A tryptophan on a loop, next to a largely hydrophobic strand, marks the site considered here on the RNA 2',3'-cyclic phosphodiesterase of Parachlamydiaceae. The binder is a 68-residue miniprotein. All structures and binding outcomes below are computed predictions, and none has been measured.

Target sequence: MPYTIVLTPPAEQALKYIEVSQALYSDYQPNYLLARDGTSSPHITVVQFECESSDLAYQVWTKMCEKMSKETIIPFSPPFIGVAFVEGAGLYANTTWIELSVKRGDKNSPIMKVHYAALEVLEQFGLKPLNACDNDYRPHLTLARISMPEQMKIWPKNLCENPGNFKLEFGLSDEKWQYAQTLGFFP

Starting binder sequence: MTLEEKLAKKIEEGAEEALEEIGAPVPPSMFQFIFYKPLLDEENLELDQKVFLKVLKEKYKEFKEKNS

Co-folded model of the target and the binder:
């Protein structure tokens, strides 16, 4: 089970993303769908990693919290810019990700600073990230992954506007890469 | 310019703007757009949204055929 460090929306905004995911995509054979029960929570992945034990994973998280406590970066509001449809390949052929795109910015943007902080912590523990990183890091919030042609619908007005201040969390991803369990919160 | 032509231009310009703003490499299979902004007054909002969705579906279909 991959561990993950994630940015998560405020509770009210999380419900809006879950409602959009459920209302628009439940009927399109989803293999990734947001849910209120915590088995698939809305998030932006910072890094994902495997770890030989839960004790080591919590040490990684503790170090990340120490590193971020010296900064004033968290919480922040991700600059969402629009919706993207990304078609899968290989094992994910015939699937489509529906996601909110983020203006990543350069290395000094809040989201890149959090990403690099997490990478530095992983390096200290000799761990390698599972996700695209560094210059290739492309932050996004997945609404769904479906196995049918995208049916364009009118999304809620202002879905990308005023997302609120996202928080830093630590938890587990499932085999479908859904954020399936929260294990810790940045204070 | 017709409503459809205005909305098609908005979709194209929004996609170009969004790709520049992402600042990271994107997959070639990524179709990107900015959320719709109304062009008509409130009384015609449903028509504006309906036409936007029609044009967006056409642009997505063209994208898929080009990149298939």
């Amino acid at each position: 089970m991959p561990y993950t460090i994630v940015l998560t929306p405020p509770a009210e905004q999380a419900l809006k993303y879950i409602e959009v995911s459920q209302a628009l995509y439940s009927d399109y054979q989803p293999n990734y769908l947001l849910a209120r029960d915590g088995t698939s929570s809305p998030h932006i992945t910072v890094v994902q990693f495997e770890c030989e034990s839960s004790d080591l994973a919590y040490q990684v998280w503790t170090k990340m919290c120490e590193k971020m406590s010296k900064e004033t970066i968290i919480p922040f509001s991700p600059p969402f810019i629009g919706v993207a449809f990304v078609e899968g390949a290989g094992l994910y052929a015939n699937t489509t990700w529906i996601e909110l795109s983020v203006k990543r910015g350069d290395k000094n943007s809040p989201i890149m600073k959090v990403h690099y902080a997490a990478l530095e912590v992983l390096e200290q523990f000799g761990l390698k990230p599972l996700n695209a990183c560094d210059n290739d890091y492309r932050p996004h919030l997945t609404l769904a992954r479906i196995s049918m042609p995208e049916q364009m619908k009118i999304w809620p007005k202002n879905l990308c506007e005023n997302p609120g201040n996202f928080k830093l969390e630590f938890g587990l991803s499932d085999e479908k890469w859904q954020y399936a369990q929260t294990l810790g919160f940045f204070p | 310019m017709t409503l459809e032509e205005k909305l098609a231009k908005k979709i194209e310009e929004g996609a170009e703007e969004a790709l520049e703003e992402i600042g990271a490499p994107v997959p070639p299979s990524m179709f990107q757009f900015i959320f719709y902004k109304p062009l008509l007054d409130e009384e015609n909002l449903e028509l504006d949204q309906k036409v936007f969705l029609k044009v967006l579906k056409e642009k997505y279909k063209e994208f898929k055929e080009k990149n298939s």

In the starting model, binder Phe33, Phe35 and Leu56 rest against that tryptophan, Trp155. The binder's strand pairs with the target strand at Val83 and Phe85. Its first helix and the following loop lie along target Ile81, Arg104 and Arg138, while its third helix covers target Met152 to Trp155. Each variant is made from the working design, meaning the best design up to that point.

The I22E variant is built from the starting design, where binder Ile22 ends the first helix, touches target Ile81 and Ser101, and shares a backbone hydrogen bond with Arg104. It is predicted to be a much weaker binder. The model cannot place it reliably, so no new contacts can be assigned. A carboxylate probably suits the nonpolar surface of Ile81 poorly, and Ile22 stays.

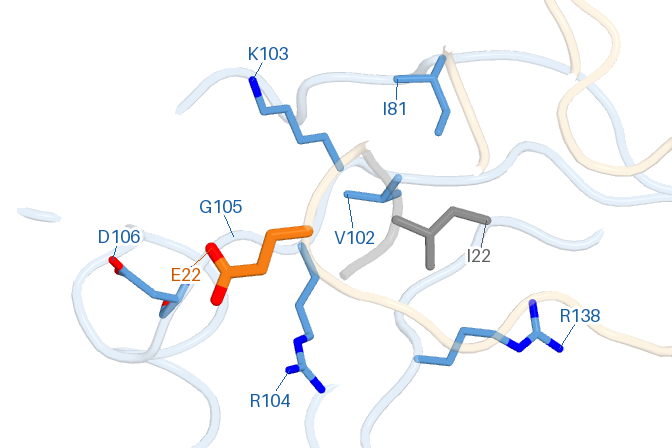
I22E laid onto the earlier pose, with the old side chain in gray, the new one in orange, and target residues including Ile81, Arg104 and Arg138 in blue. Throughout, dashed lines are the polar contacts of just the one model drawn; the discussion ignores those that don't recur across predictions.

L45Y replaces a leucine in the third helix that has no consistent contact with the target. Bearing this substitution, the binder is predicted to bind much more strongly. Tyr45 lies against target Pro156 and Lys157 and hydrogen bonds to the Pro156 backbone. The binder also shifts, gaining a backbone bond from its Phe31 to target Glu87 while giving up some packing elsewhere. The longer, hydroxyl-tipped side chain seems to reach a loop that leucine could not. L45Y enters the working design.

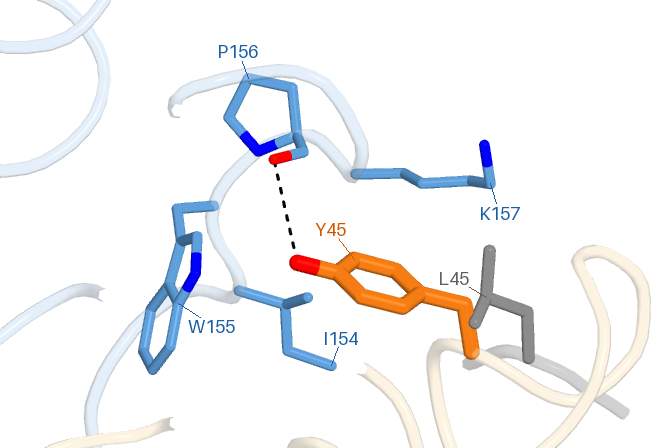
L45Y beside target Ile154 to Lys157, with the old binder laid onto the new pose.

A24W enlarges an alanine that touches target Arg138 from the loop after the first helix. Should it be adopted, the target is expected to be held more weakly. Trp24 keeps Arg138 and adds target Asp136, but binder Pro25 leaves target Asn135 and binder Phe31 stops packing against Glu87. The indole may displace its neighbours, and it is not kept.

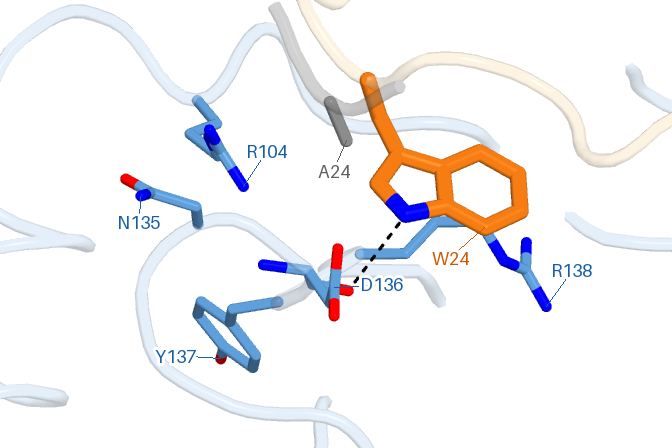
A24W with target Arg104 and Asn135 to Arg138.

A18Q alters an alanine in the first helix that only grazes target Ile81. With it applied, predicted binding is reduced. Gln18 finds no lasting partner, and the losses include the contact between binder Ile22 and Ile81. A longer side chain may unsettle the way this helix sits on the target. Ala18 remains.

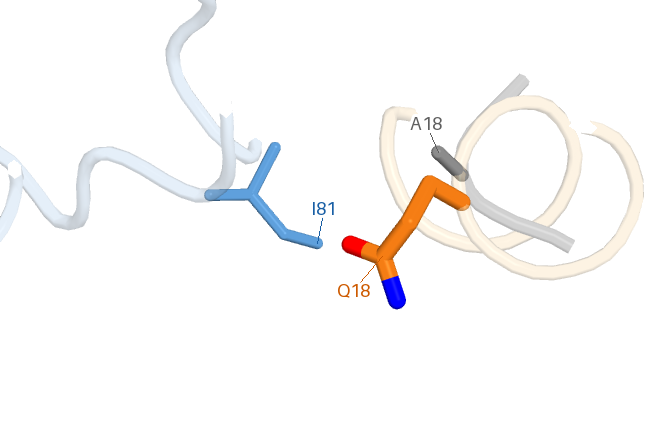
A18Q next to target Ile81.

E42Y changes a binder loop glutamate that rests against target Lys157. Carrying it, the modelled complex appears far less stable than that of the working design. Tyr42 merely brushes the lysine, and binder Ile22 and Ile34 lose target Ile81 and Gly82, respectively. An acidic group plausibly suits the lysine better than a ring does, although no salt bridge is modelled. Glu42 is retained.

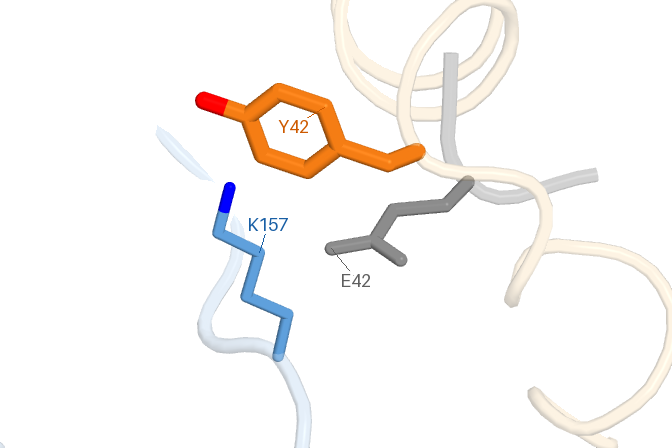
E42Y next to target Lys157.

The A24L variant revisits the loop alanine that contacts target Arg138. Compared with the working design, it is predicted to be the weaker binder. Like tryptophan, leucine reaches target Asp136 while binder Pro25 loses Asn135, and here the backbone bonds from binder Ile22 and Gly23 to target Arg104 also disappear. Both results suggest that this loop needs a small residue, so Ala24 stays.

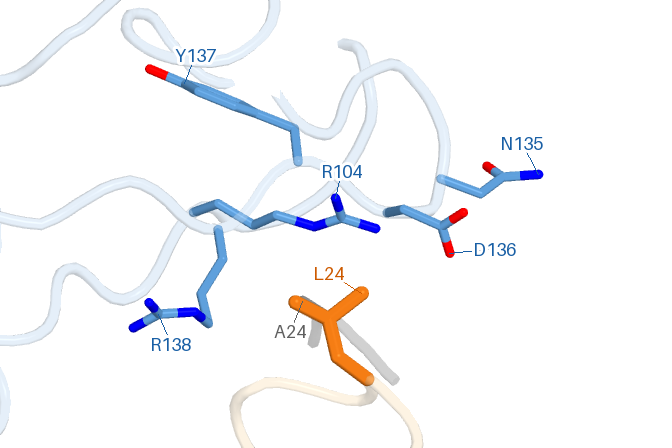
A24L with target Arg104 and Asn135 to Arg138.

Q32T shortens a glutamine in the binder's strand that lies against target Val86. Bearing this substitution, the binder has about the same predicted binding strength. Thr32 only skims target Phe85 and Val86, while binder Ile22 picks up Arg138. Threonine's preference for strands may offset the lighter contact. The working design keeps Gln32.

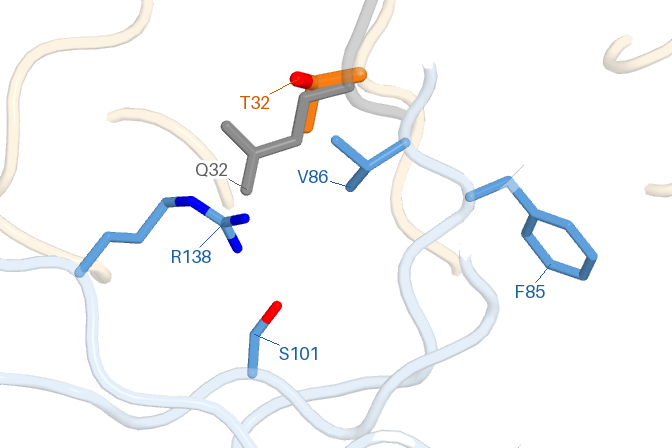
Q32T among target Phe85, Val86, Ser101 and Arg138.

I22W puts a large aromatic residue in place of the isoleucine that meets target Ile81 and Ser101. Should it be adopted, the target is expected to be held far more weakly. Trp22 lies instead against target Arg104, Tyr137 and Arg138, without the original packing or the backbone bond to Arg104. Hydrophobicity alone seems insufficient here, with size and shape also mattering. Ile22 is kept.

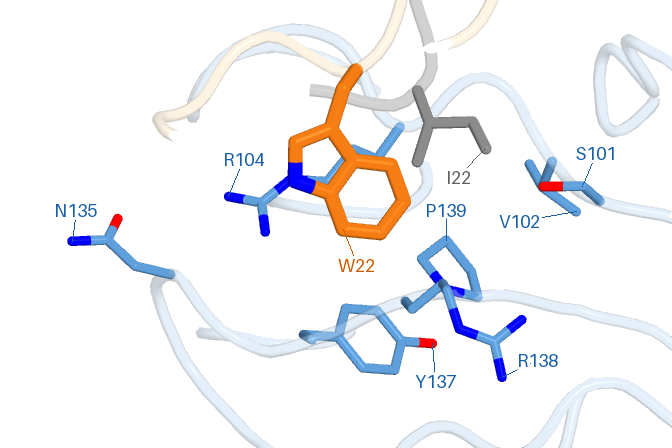
I22W with target Ser101, Arg104, Tyr137 and Arg138.

Q32K places a positive charge at the strand position that touches target Val86. With it applied, computed binding is reduced. Lys32 contacts target Phe85, Glu87, Thr96 and Pro149, hydrogen bonding to Thr96 and the Phe85 backbone. Binder Phe31, however, loses its packing on Phe85 and its backbone bond to Glu87. The strand pairing appears to rearrange at a cost that the new contacts do not repay, and the variant is set aside.

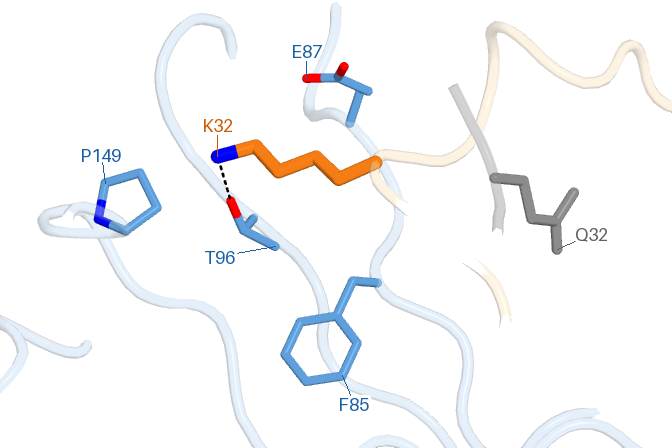
Q32K with target Phe85, Glu87, Thr96 and Pro149, the old binder laid onto the new pose.

A18L adds nonpolar bulk to the helix position at the edge of target Ile81. Carrying it, the complex is predicted to be less stable. Leu18 does settle against Ile81, but binder Ile22 loses its backbone bond to target Arg104, and binder Pro25 and Met30 leave Asn135 and Val86. As polar and nonpolar replacements both fare worse, size is the likely problem. Ala18 stays.

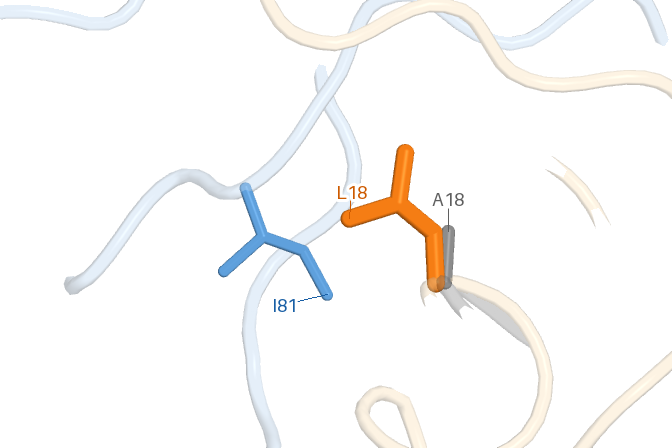
A18L next to target Ile81.

The L40E variant changes a leucine in the second helix that makes no persistent contact with the target. Against the working design, it is predicted to be the stronger binder. Glu40 rests against target Lys157, although binder Tyr45 gives up its packing and hydrogen bond with Pro156. An acid near the lysine may be favorable even without a defined salt bridge. L40E joins L45Y in the working design.

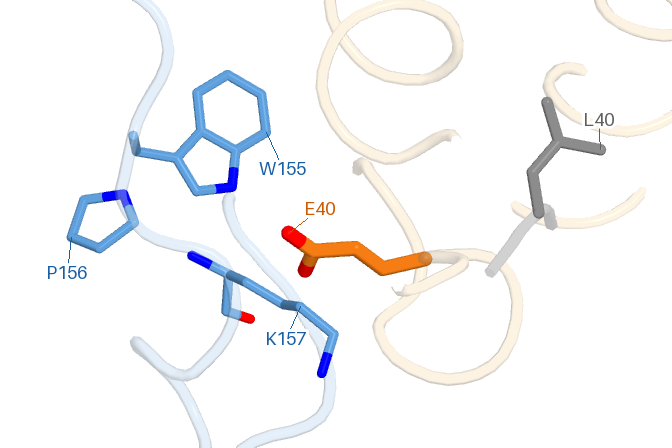
L40E beside target Trp155, Pro156 and Lys157, with the old binder laid onto the new pose.

I22E recurs in this new background, where Ile22 still touches target Ile81 and Ser101. Bearing the substitution, the binder is predicted to bind less strongly. Glu22 forms a salt bridge with target Arg138, a hydrogen bond to Ser101 and a backbone bond with Arg104, but no longer covers Ile81. These polar interactions apparently cannot make up for the lost nonpolar packing, and isoleucine remains.

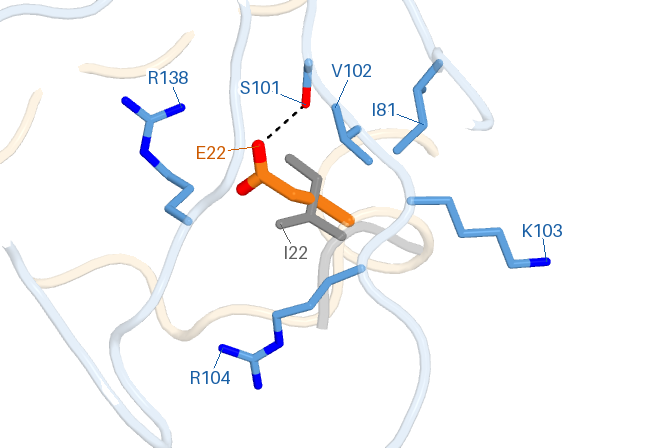
I22E with target Ile81, Ser101, Arg104 and Arg138.

I34V trims a strand isoleucine that lies over target Gly82 and Ala84. Should it be adopted, the target is expected to be held about equally tightly. Val34 keeps the same partners, which suggests that either branched side chain can cover these small residues. The working design retains Ile34.

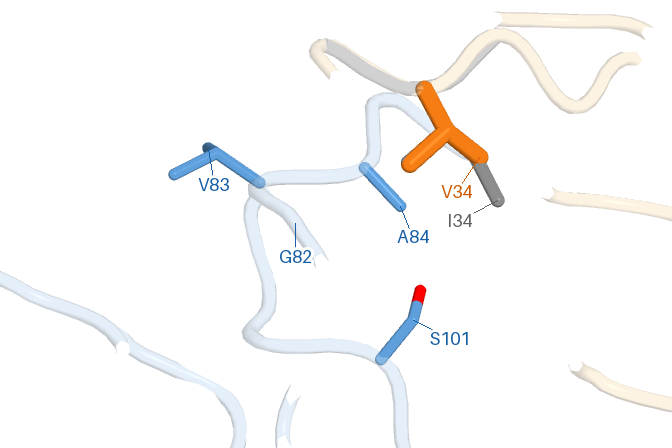
I34V with target Gly82, Val83, Ala84 and Ser101.

K64R exchanges a lysine in the third helix that forms a salt bridge with target Glu87 and a hydrogen bond with Asn94. With it applied, predicted binding is reduced. Arg64 keeps the bond to Asn94 but loses the salt bridge. Despite its equal charge, the broader guanidinium group may not fit both partners at once. Lys64 stays.

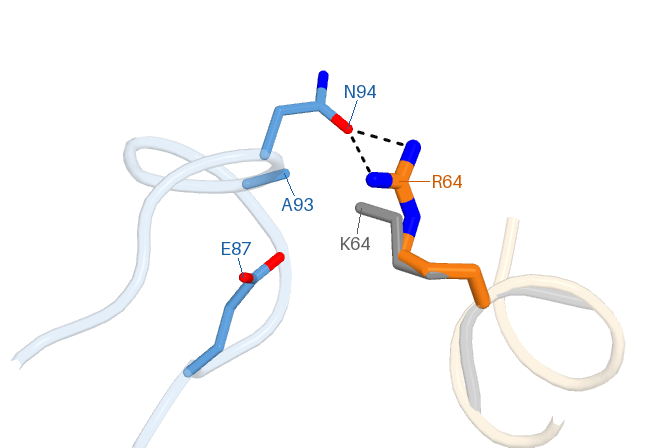
K64R with target Glu87, Ala93 and Asn94.

Q49K replaces a glutamine in the third helix that touches target Ile154 and Trp155 and hydrogen bonds to the Trp155 backbone. Carrying it, the modelled complex appears far less stable. Lys49 keeps only Ile154, although binder Tyr45 now bonds to the Trp155 backbone. The neutral amide, which can both donate and accept hydrogen bonds, probably matches this backbone as lysine cannot. Gln49 is retained.

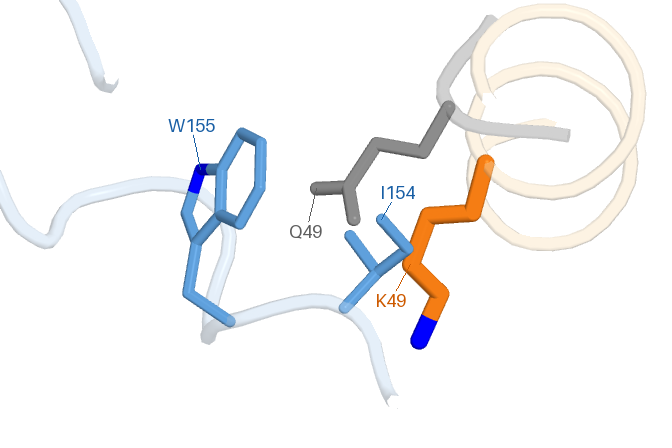
Q49K beside target Ile154 and Trp155.

The L56F variant enlarges a leucine in the third helix that sits against target Phe85. It is predicted to be a much weaker binder than the working design. Phe56 keeps Phe85 and adds target Met148, but binder Phe31 loses its packing against Phe85 and Glu87. The added ring may crowd an already filled space, so Leu56 remains.

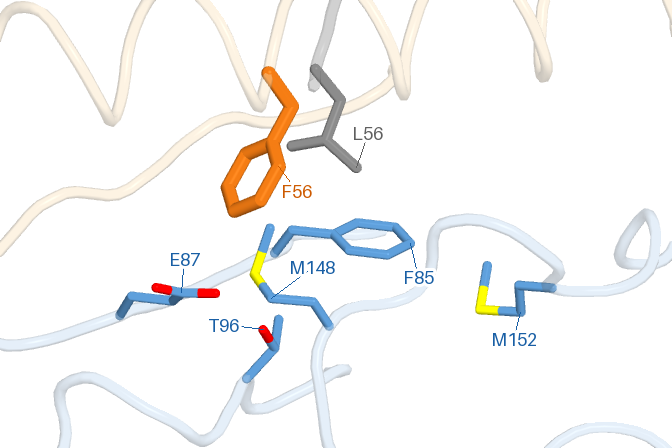
L56F among target Phe85, Glu87, Thr96, Met148 and Met152.

Q32E turns the strand glutamine beside target Val86 into an acid of similar shape. Bearing it, the binder is predicted to bind less strongly. Glu32 keeps Val86 and gains a salt bridge with target Arg138, but also comes close to target Glu99, where repulsion may outweigh the gain. With threonine tolerated and both charges disfavored, this position seems to prefer a neutral residue. Gln32 stays.

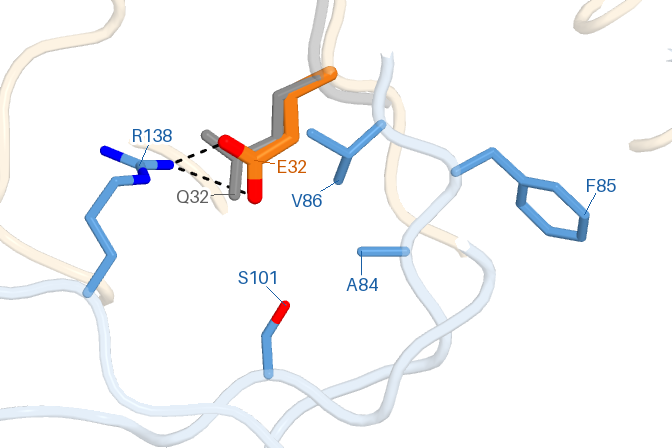
Q32E with target Ala84 to Val86, Ser101 and Arg138.

D48A removes a carboxylate from the third helix at a position with no regular target contact. With it applied, predicted binding is enhanced. Ala48 does not engage the target either. Elsewhere, binder Glu21 gains target Ile81 and binder Lys37 gains Glu161, while binder Glu42 leaves Lys157 and binder Glu40 nears the like-charged Glu161. The contacts do not clearly explain the result, though alanine's greater helix propensity may contribute. D48A is carried forward.

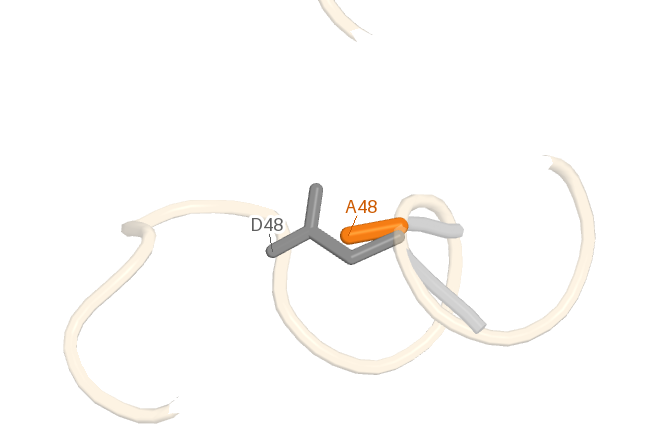
D48A, with no target residue near enough to be drawn.

The best design overall is L40E/L45Y/D48A, which is predicted to bind far more strongly than the starting design and has a confidently modelled interface.

Final binder sequence: MTLEEKLAKKIEEGAEEALEEIGAPVPPSMFQFIFYKPLEDEENYELAQKVFLKVLKEKYKEFKEKNS

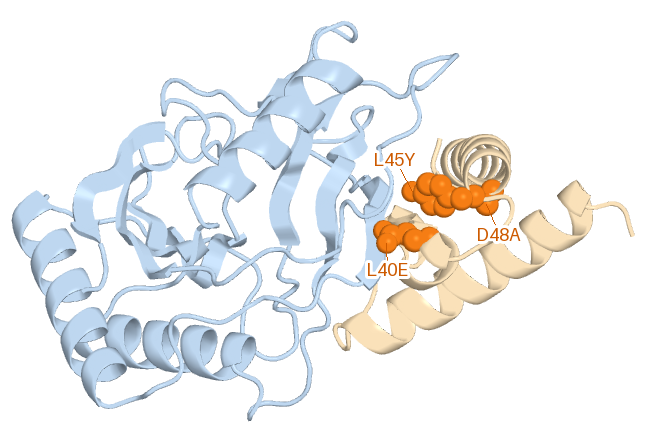
The final complex, with the target in pale blue, the binder in pale orange, and the side chains of L40E/L45Y/D48A as orange spheres.

The predictions favor a binder that pairs with the target strand from Ile81 to Glu87, here through the backbones of binder Phe31, Phe33, Phe35 and Lys37. Around that pairing, binder Phe31, Phe35, Phe52, Leu53 and Leu56 supply nonpolar cover for target Phe85 and Trp155. Within the binder's strand, position 32 does best with a neutral glutamine or threonine, and position 34 accepts isoleucine or valine. Near target Ile81 and Arg104, the preference is for isoleucine at binder position 22, with small alanines at 18 and 24.

Along the target loop from Ile154 to Lys157, the models favor a glutamine at binder position 49 to bond with the backbone, a tyrosine at 45 to reach the loop, and glutamates nearby at 40 and 42. Lysine at 64 links target Glu87 and Asn94, and alanine is preferred to aspartate at 48, away from direct contact. The predictions argue against added bulk at binder positions 18, 22, 24 and 56, an acid at 22, either charge at 32, tyrosine at 42, lysine at 49 and arginine at 64. Several of these substitutions gain local contacts while the binder loses backbone bonds or packing elsewhere, so each is best judged by its predicted effect on the whole interface.